# Tuning a minibinder against MbtK, one swap at a time

MbtK is a lysine N-acyltransferase from Actinomycetes. The site in question spans helices, strands and loops, and mixes charged side chains with aromatic and aliphatic ones.

Target sequence: MSARPASDGEAGPPPVPRLPEPWSVRVASGDADVELVHRWMIQPHVEKYWQQAWTPRQWRDEFDRQLAGAHSLPCLVAHDGVDIAYIEVYRVARDGLADYVPHEPHDLGVHIAIGDRDRTGRGLGRALLAALADGLLAAEPECDRVVAEPDRENTASVIAFRVAGFVQGREVALPDKTAVVMTYERRGPR

The starting design, a helical minibinder of 64 residues: SLLELLFSNDREEGEQAVKEILKRAKELAKRDPEIREVYEKYKEAPPKDKRRYTLELARLIEAQ

A model of the two together, with the target as the first chain:
Amino acid sequence: MSARPASDGEAGPPPVPRLPEPWSVRVASGDADVELVHRWMIQPHVEKYWQQAWTPRQWRDEFDRQLAGAHSLPCLVAHDGVDIAYIEVYRVARDGLADYVPHEPHDLGVHIAIGDRDRTGRGLGRALLAALADGLLAAEPECDRVVAEPDRENTASVIAFRVAGFVQGREVALPDKTAVVMTYERRGPR
Amino acid sequence: SLLELLFSNDREEGEQAVKEILKRAKELAKRDPEIREVYEKYKEAPPKDKRRYTLELARLIEAQ
Repeated sequence: MSARPASDGEAGPPPVPRLPEPWSVRVASGDADVELVHRWMIQPHVEKYWQQAWTPRQWRDEFDRQLAGAHSLPCLVAHDGVDIAYIEVYRVARDGLADYVPHEPHDLGVHIAIGDRDRTGRGLGRALLAALADGLLAAEPECDRVVAEPDRENTASVIAFRVAGFVQGREVALPDKTAVVMTYERRGPR
Repeated sequence: SLLELLFSNDREEGEQAVKEILKRAKELAKRDPEIREVYEKYKEAPPKDKRRYTLELARLIEAQ
């Protein structure tokens, strides 16, 4: 038996968020999930910010790469059994973001694409963001905050994160965009 | 240095550093195989993966 705790650099893959009904979440895998993500990623409102309008084969390779490592976890989120969002949960310490902003050892980050904005609406998407952040904190007790990095020009996303309870931080010049760093901290008594 | 400017708390300095790194990388790639390899990876990478390649390019340029 071992008494040695795992260090930050030895943490496993990001957790699957713990979401309450009527939400559900699964790890993205298999041909059906690949096709769904492909169809969402080629939509203009998604492609504008993600720039990953890849082929199904490229998405399969990407899922395989993420699932083989400990940096990022691709997930699909459903509401009442209907798939509505693709998310990637990542460990900030293993991500390129860590080179540009200060972070805590167990910080988790999220990227999210809403697949069908017409059916989801602003209320459902904002509820998802809050549920996702709480679900990650519940799934990872050593994590004290969840990070998002929307493009400053994506004002709808910045507003949605803020309404969901993320605190808006500074703007950071990254090679791919100027991001607004947004954080959602664990709530509770100290 | 380019690395110091890349990590500047001043947004405009950081943005300018990125532009300068990429400008120099494009020129040096014409004659430096190591820089060329990283620059090609940078161009093909999705946006969030460009971050590590930009840093690697900056390091290679500073080593000139």

Every verdict on binding here, like every structure, comes from computation rather than measurement. Each mutant is compared with the parent sequence, meaning the best design up to that point.

## D49E

Consider D49E. Does it raise, lower or preserve binding to MbtK?

Prediction: Raises it. Asp49, on the binder's fourth helix, has no lasting partner on the target. Glutamate, one methylene longer, forms a salt bridge with MbtK's Arg65, so the extra reach probably helps. The swap is carried forward.

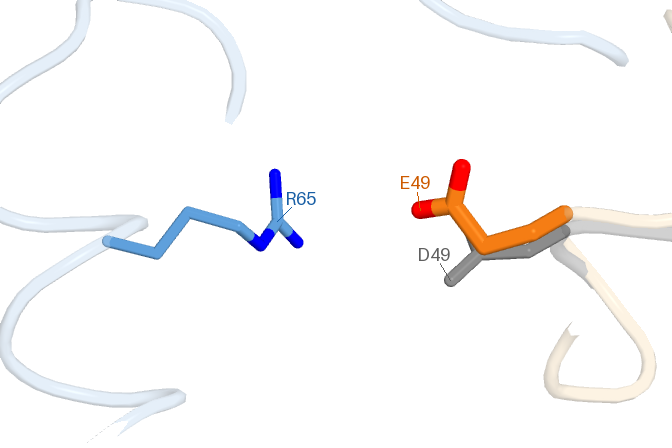
D49E beside target Arg65, with the old side chain gray, the new one orange and target residues blue. Throughout, dashed lines are the polar contacts of just the one model drawn; the text goes by what most predictions agree on, which may be fewer bonds.

## F7L

Is complex formation favoured or disfavoured by F7L?

Prediction: Strongly disfavoured. Phe7, on the binder's first helix, rests against target Tyr100, while the leucine mutant has no reliably modelled binding mode. Leucine is also hydrophobic, which suggests that the aromatic ring itself matters.

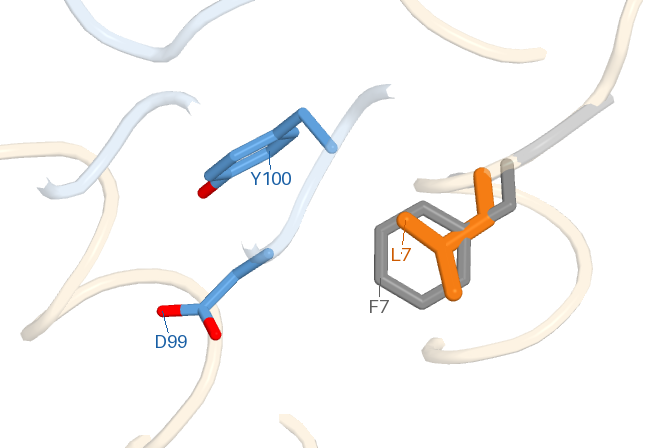
F7L overlaid on the parent pose, near target Asp99 and Tyr100.

## R11V

Is the R11V mutant an improvement over the parent sequence?

Prediction: Yes, a large one. Arg11, on the binder's second helix, pairs with target Glu171 but sits close to the positive Arg152. Valine lies against the target strand at Glu171, Val172 and Ala173. Binder Glu15 now forms a salt bridge with Arg152, and binder Lys50 meets target Pro175. Relieved repulsion and new packing likely outweigh the lost ion pair. Val11 joins the parent sequence.

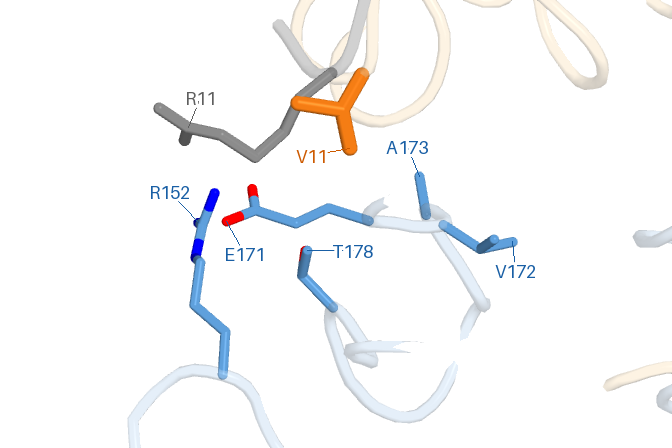
R11V among target Arg152, Glu171, Val172, Ala173 and Thr178.

## P47T

Does P47T raise, lower or preserve binding?

Prediction: Lowers it. Pro47, at the start of the binder's fourth helix, touches target Gln51 and Asp176. Threonine keeps only Asp176, and binder Lys50 loses target Pro175. Proline's rigid ring may help seat this end of the helix.

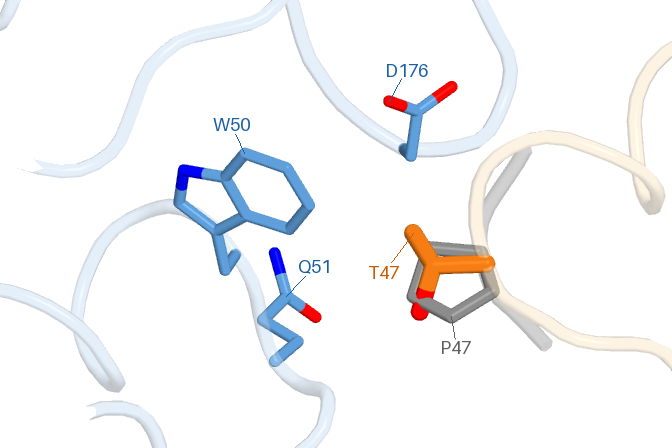
P47T with target Trp50, Gln51 and Asp176.

## R51E

Does R51E favour or disfavour the complex?

Prediction: Disfavours it heavily. Arg51, on the binder's fourth helix, forms salt bridges with target Glu149 and Asp176, makes a backbone hydrogen bond to Tyr100, and lies against Gly96, Leu174 and Pro175. With glutamate, no convincing complex emerges, plausibly because a negative charge would face those acidic residues.

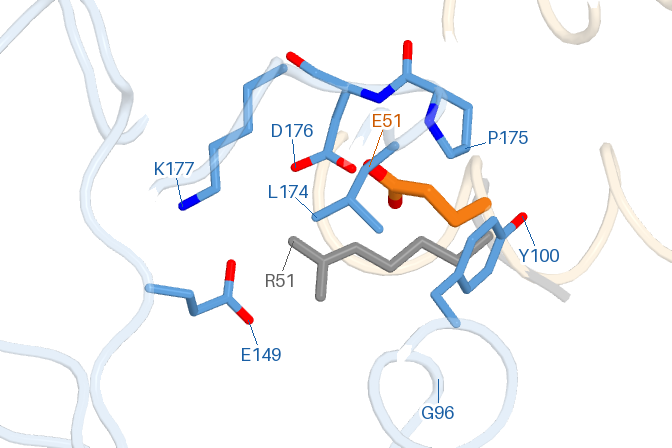
R51E overlaid on the parent pose, with target residues including Tyr100, Glu149 and Asp176.

## T54W

Does the T54W mutant improve on the parent sequence?

Prediction: No, it's a big step backward. Both threonine and tryptophan touch target Pro175 from this fourth-helix position, but in the mutant, binder Val18 and Lys50 lose their hold on that proline. The bulky indole seems to crowd out its neighbours.

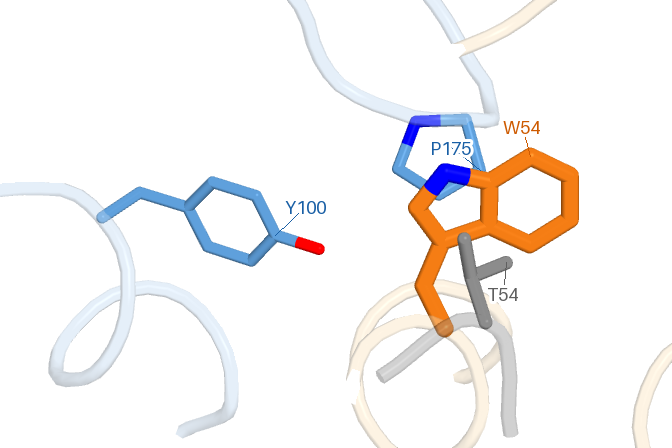
T54W beside target Tyr100 and Pro175.

## E49Q

Consider E49Q. Does binding rise, fall or hold?

Prediction: It holds about level. Glutamine gives up the salt bridge and only grazes target Arg65. Since it matches glutamate in length, the earlier gain over aspartate may owe more to length or helix preference than to charge. Glu49 stays.

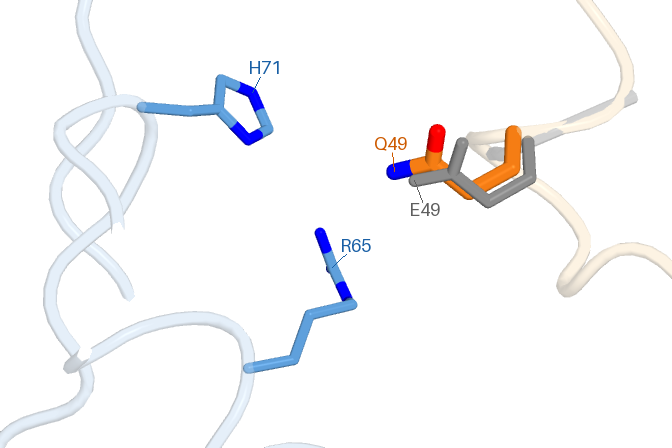
E49Q near target Arg65 and His71.

## V18L

Is complex formation favoured or disfavoured by V18L?

Prediction: Neither; it is essentially unaffected. Val18, on the binder's second helix, contacts target Pro175. Leucine also reaches Ala173 and Leu174, but binder Lys50 slips off Pro175, so gain and loss may cancel. The parent sequence keeps valine.

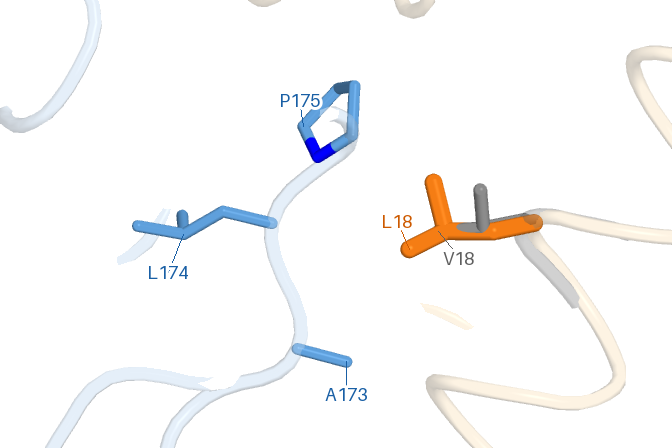
V18L alongside target Ala173, Leu174 and Pro175.

## K48G

Is the K48G mutant a better binder than the parent sequence?

Prediction: No, it's far worse. Lys48, on the binder's fourth helix, hydrogen-bonds to target Gln52 and leans on His111. The glycine mutant cannot be placed on MbtK with confidence. Removing the side chain forfeits those contacts and may also loosen the helix.

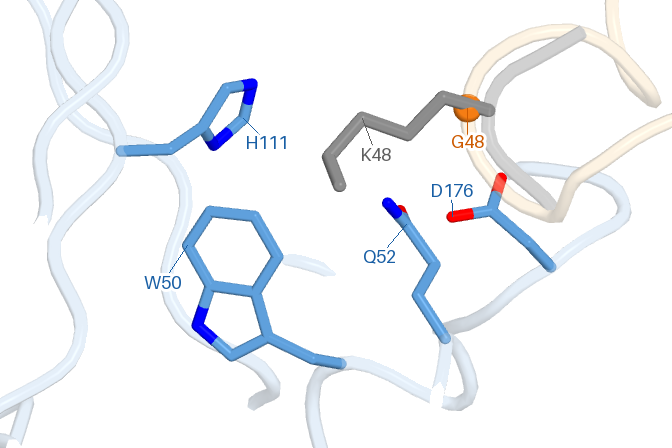
K48G overlaid on the parent pose, with target Trp50, Gln52, His111 and Asp176.

## V11D

Take V11D. Does it raise, lower or preserve binding?

Prediction: Lowers it sharply. Binder Val11 sits against target Glu171, Val172 and Ala173, whereas aspartate leaves the binding mode uncertain. A carboxylate would probably repel Glu171 and be costly to bury. With arginine also trailing valine, this spot appears to prefer a nonpolar group.

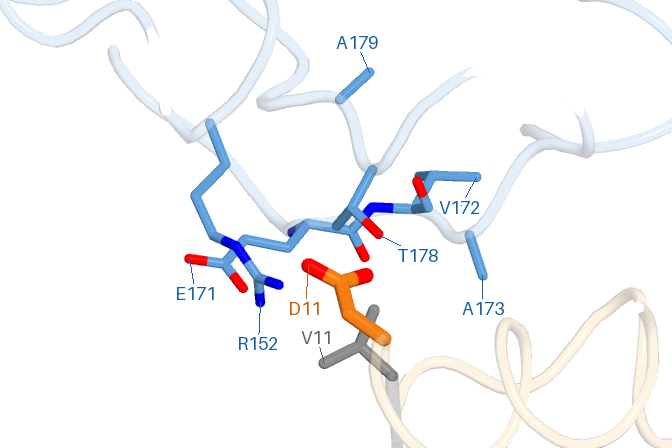
V11D overlaid on the parent pose, near target Arg152, Glu171, Val172 and Ala173.

## L55H

Is the complex favoured or disfavoured by L55H?

Prediction: Strongly disfavoured. Leu55, on the binder's fourth helix, rests on target Asp99. Histidine touches Gly96 and hydrogen-bonds to Asp99 and Tyr100, but binder Leu6 and Arg51 lose their contacts with Tyr100. The new bonds may not repay the cost of fitting a polar ring here.

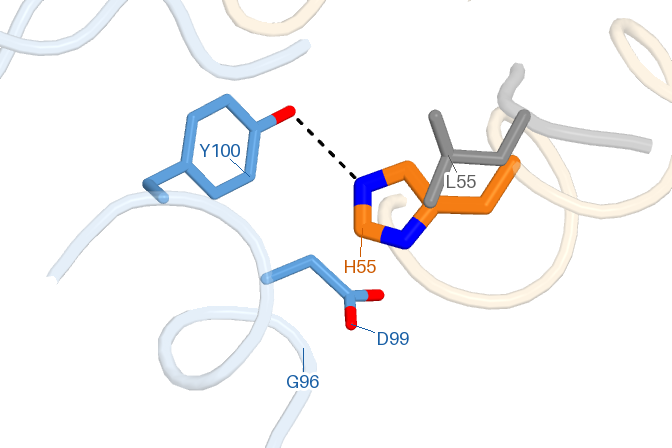
L55H with target Gly96, Asp99 and Tyr100.

## G14M

Is G14M an improvement over the parent sequence?

Prediction: No, it's a major setback. Gly14, on the binder's second helix, just brushes target Ala173, and methionine yields no dependable complex. The target strand likely passes too close to leave room for a long side chain.

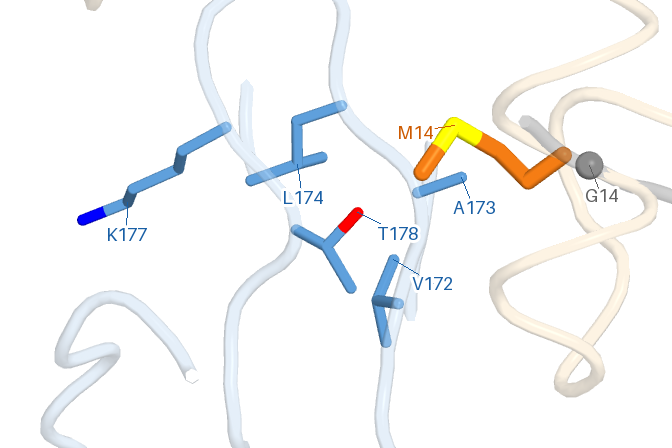
G14M overlaid on the parent pose, with target Val172, Ala173, Leu174, Lys177 and Thr178.

## R51L

Consider R51L. Does it strengthen, weaken or preserve binding?

Prediction: Weakens it greatly. Leucine could mimic the aliphatic stem of binder Arg51, but it cannot form the salt bridges to target Glu149 and Asp176, and the mutant's placement is doubtful. Together with R51E, this points to a need for arginine's charge and reach.

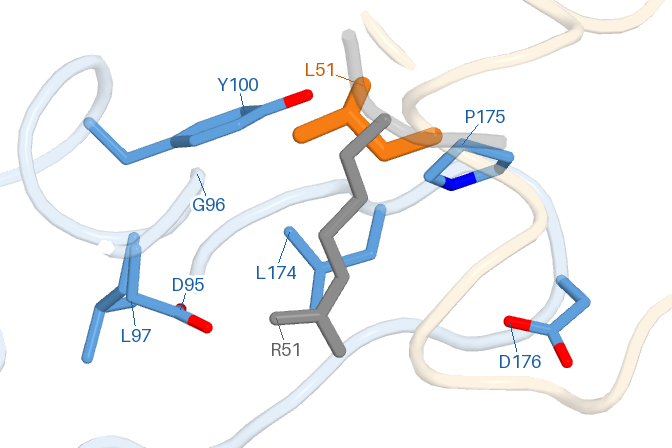
R51L among target residues including Asp95, Tyr100, Pro175 and Asp176.

## L55E

Does L55E favour or disfavour complex formation?

Prediction: Disfavours it by a wide margin. Where leucine simply touches target Asp99, glutamate brings a like charge close, though it also hydrogen-bonds to Tyr100. Further away, binder Ser8 loses its backbone hydrogen bond to target Arg170, and binder Val11 leaves target Val172 and Ala173. Repulsion may be shifting the whole binder.

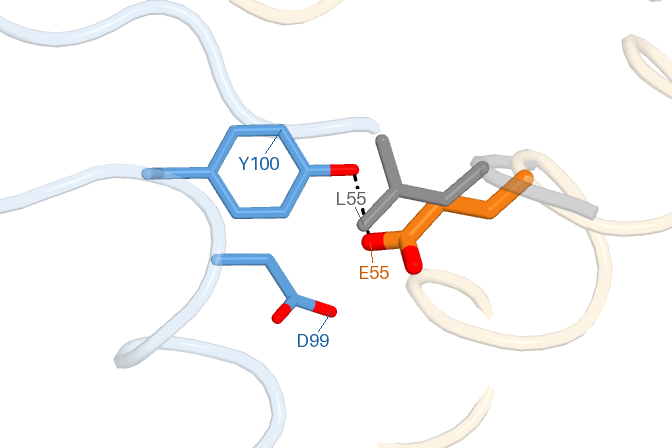
L55E beside target Asp99 and Tyr100.

## F7W

Does the F7W mutant improve on the parent sequence?

Prediction: No, it's on par. Binder Phe7 contacts target Asp99 and Tyr100. Tryptophan keeps Tyr100, hydrogen-bonds to the Asp99 backbone and touches target Met1, with no clear benefit. Given leucine's result, an aromatic ring looks like the important feature. Phe7 is retained.

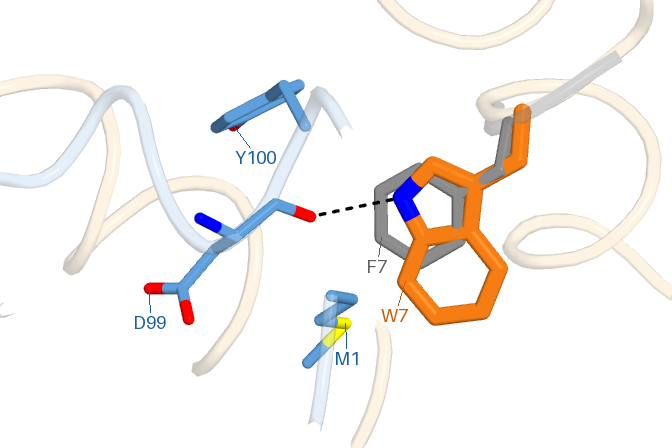
F7W with target Met1, Asp99 and Tyr100.

## P47I

Does P47I raise, lower or preserve binding?

Prediction: Lowers it severely. Binder Pro47 fits against target Gln51 and Asp176, but with isoleucine no trustworthy arrangement appears. Isoleucine and threonine both branch next to the backbone, a shape that may fit here less well than proline's compact ring.

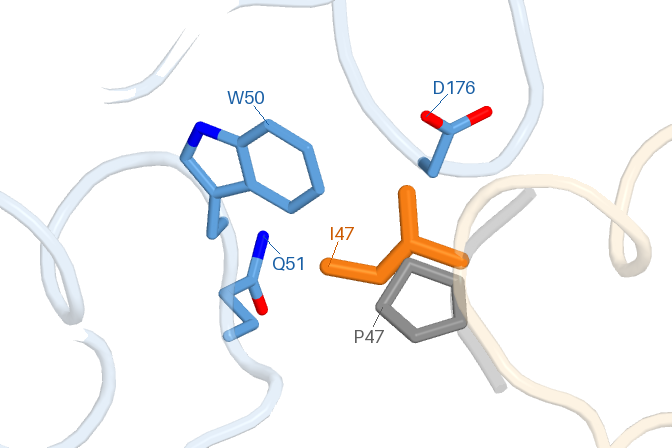
P47I overlaid on the parent pose, near target Trp50, Gln51 and Asp176.

## L55P

Is complex formation favoured or disfavoured by L55P?

Prediction: Favoured. Leucine touches target Asp99, and proline adds Tyr100. Binder Asn9 gains a hydrogen bond to target Arg170, while binder Val18 and Tyr42 reach target Ala173 and Pro175, respectively. In exchange, binder Pro47 loses target Asp176, and binder Arg51 loses Tyr100.

Proline usually disrupts helices, but here a compact, nonpolar residue may let the binder settle differently. Arg51 also loses Tyr100 in L55H, so that loss alone is unlikely to explain histidine's poor showing. Pro55 is kept.

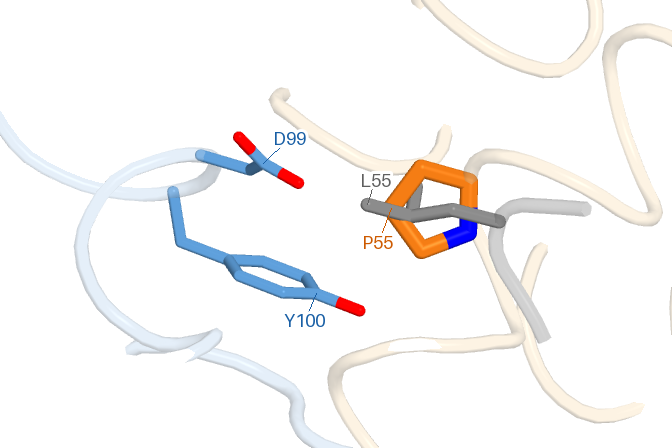
L55P beside target Asp99 and Tyr100.

## D49E/R11V/L55P

The best design overall is D49E/R11V/L55P. It has a confidently modelled interface and is predicted to bind far better than the start.

Its sequence: SLLELLFSNDVEEGEQAVKEILKRAKELAKRDPEIREVYEKYKEAPPKEKRRYTPELARLIEAQ

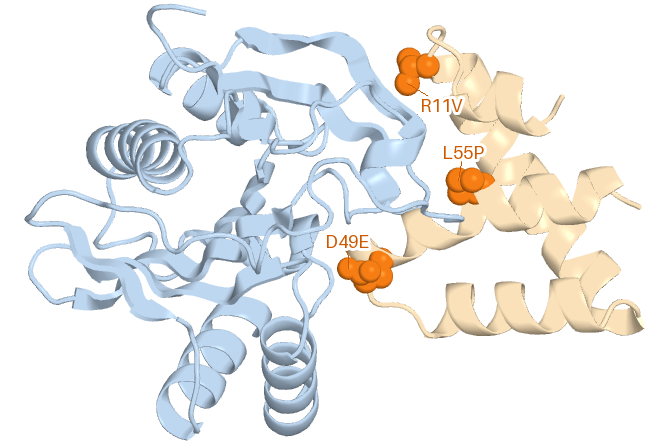
The whole D49E/R11V/L55P complex, with MbtK pale blue, the binder pale orange and the swapped side chains as orange spheres.

## What MbtK wants from a binder

On the binder's fourth helix, the predictions favour arginine at 51, which in the final model pairs with target Asp95, Glu149 and Asp176. Around it, they favour proline at 47, lysine at 48 to reach target Gln52 and His111, and glutamate or glutamine at 49. Threonine suits 54, and proline outranks leucine at 55.

On the first two helices, they favour an aromatic ring at 7 against target Tyr100 and a small nonpolar side chain at 11 along the target strand. Glycine suits 14, and either valine or leucine serves at 18 against target Pro175.

The swaps expected to hurt add bulk at 14 or 54, put charge at 11, place histidine or glutamate at 55, or remove the aromatic ring at 7, the proline at 47 or the long basic side chains at 48 and 51. Extra contacts at one position do not guarantee better predicted binding, so judge each swap across the whole interface.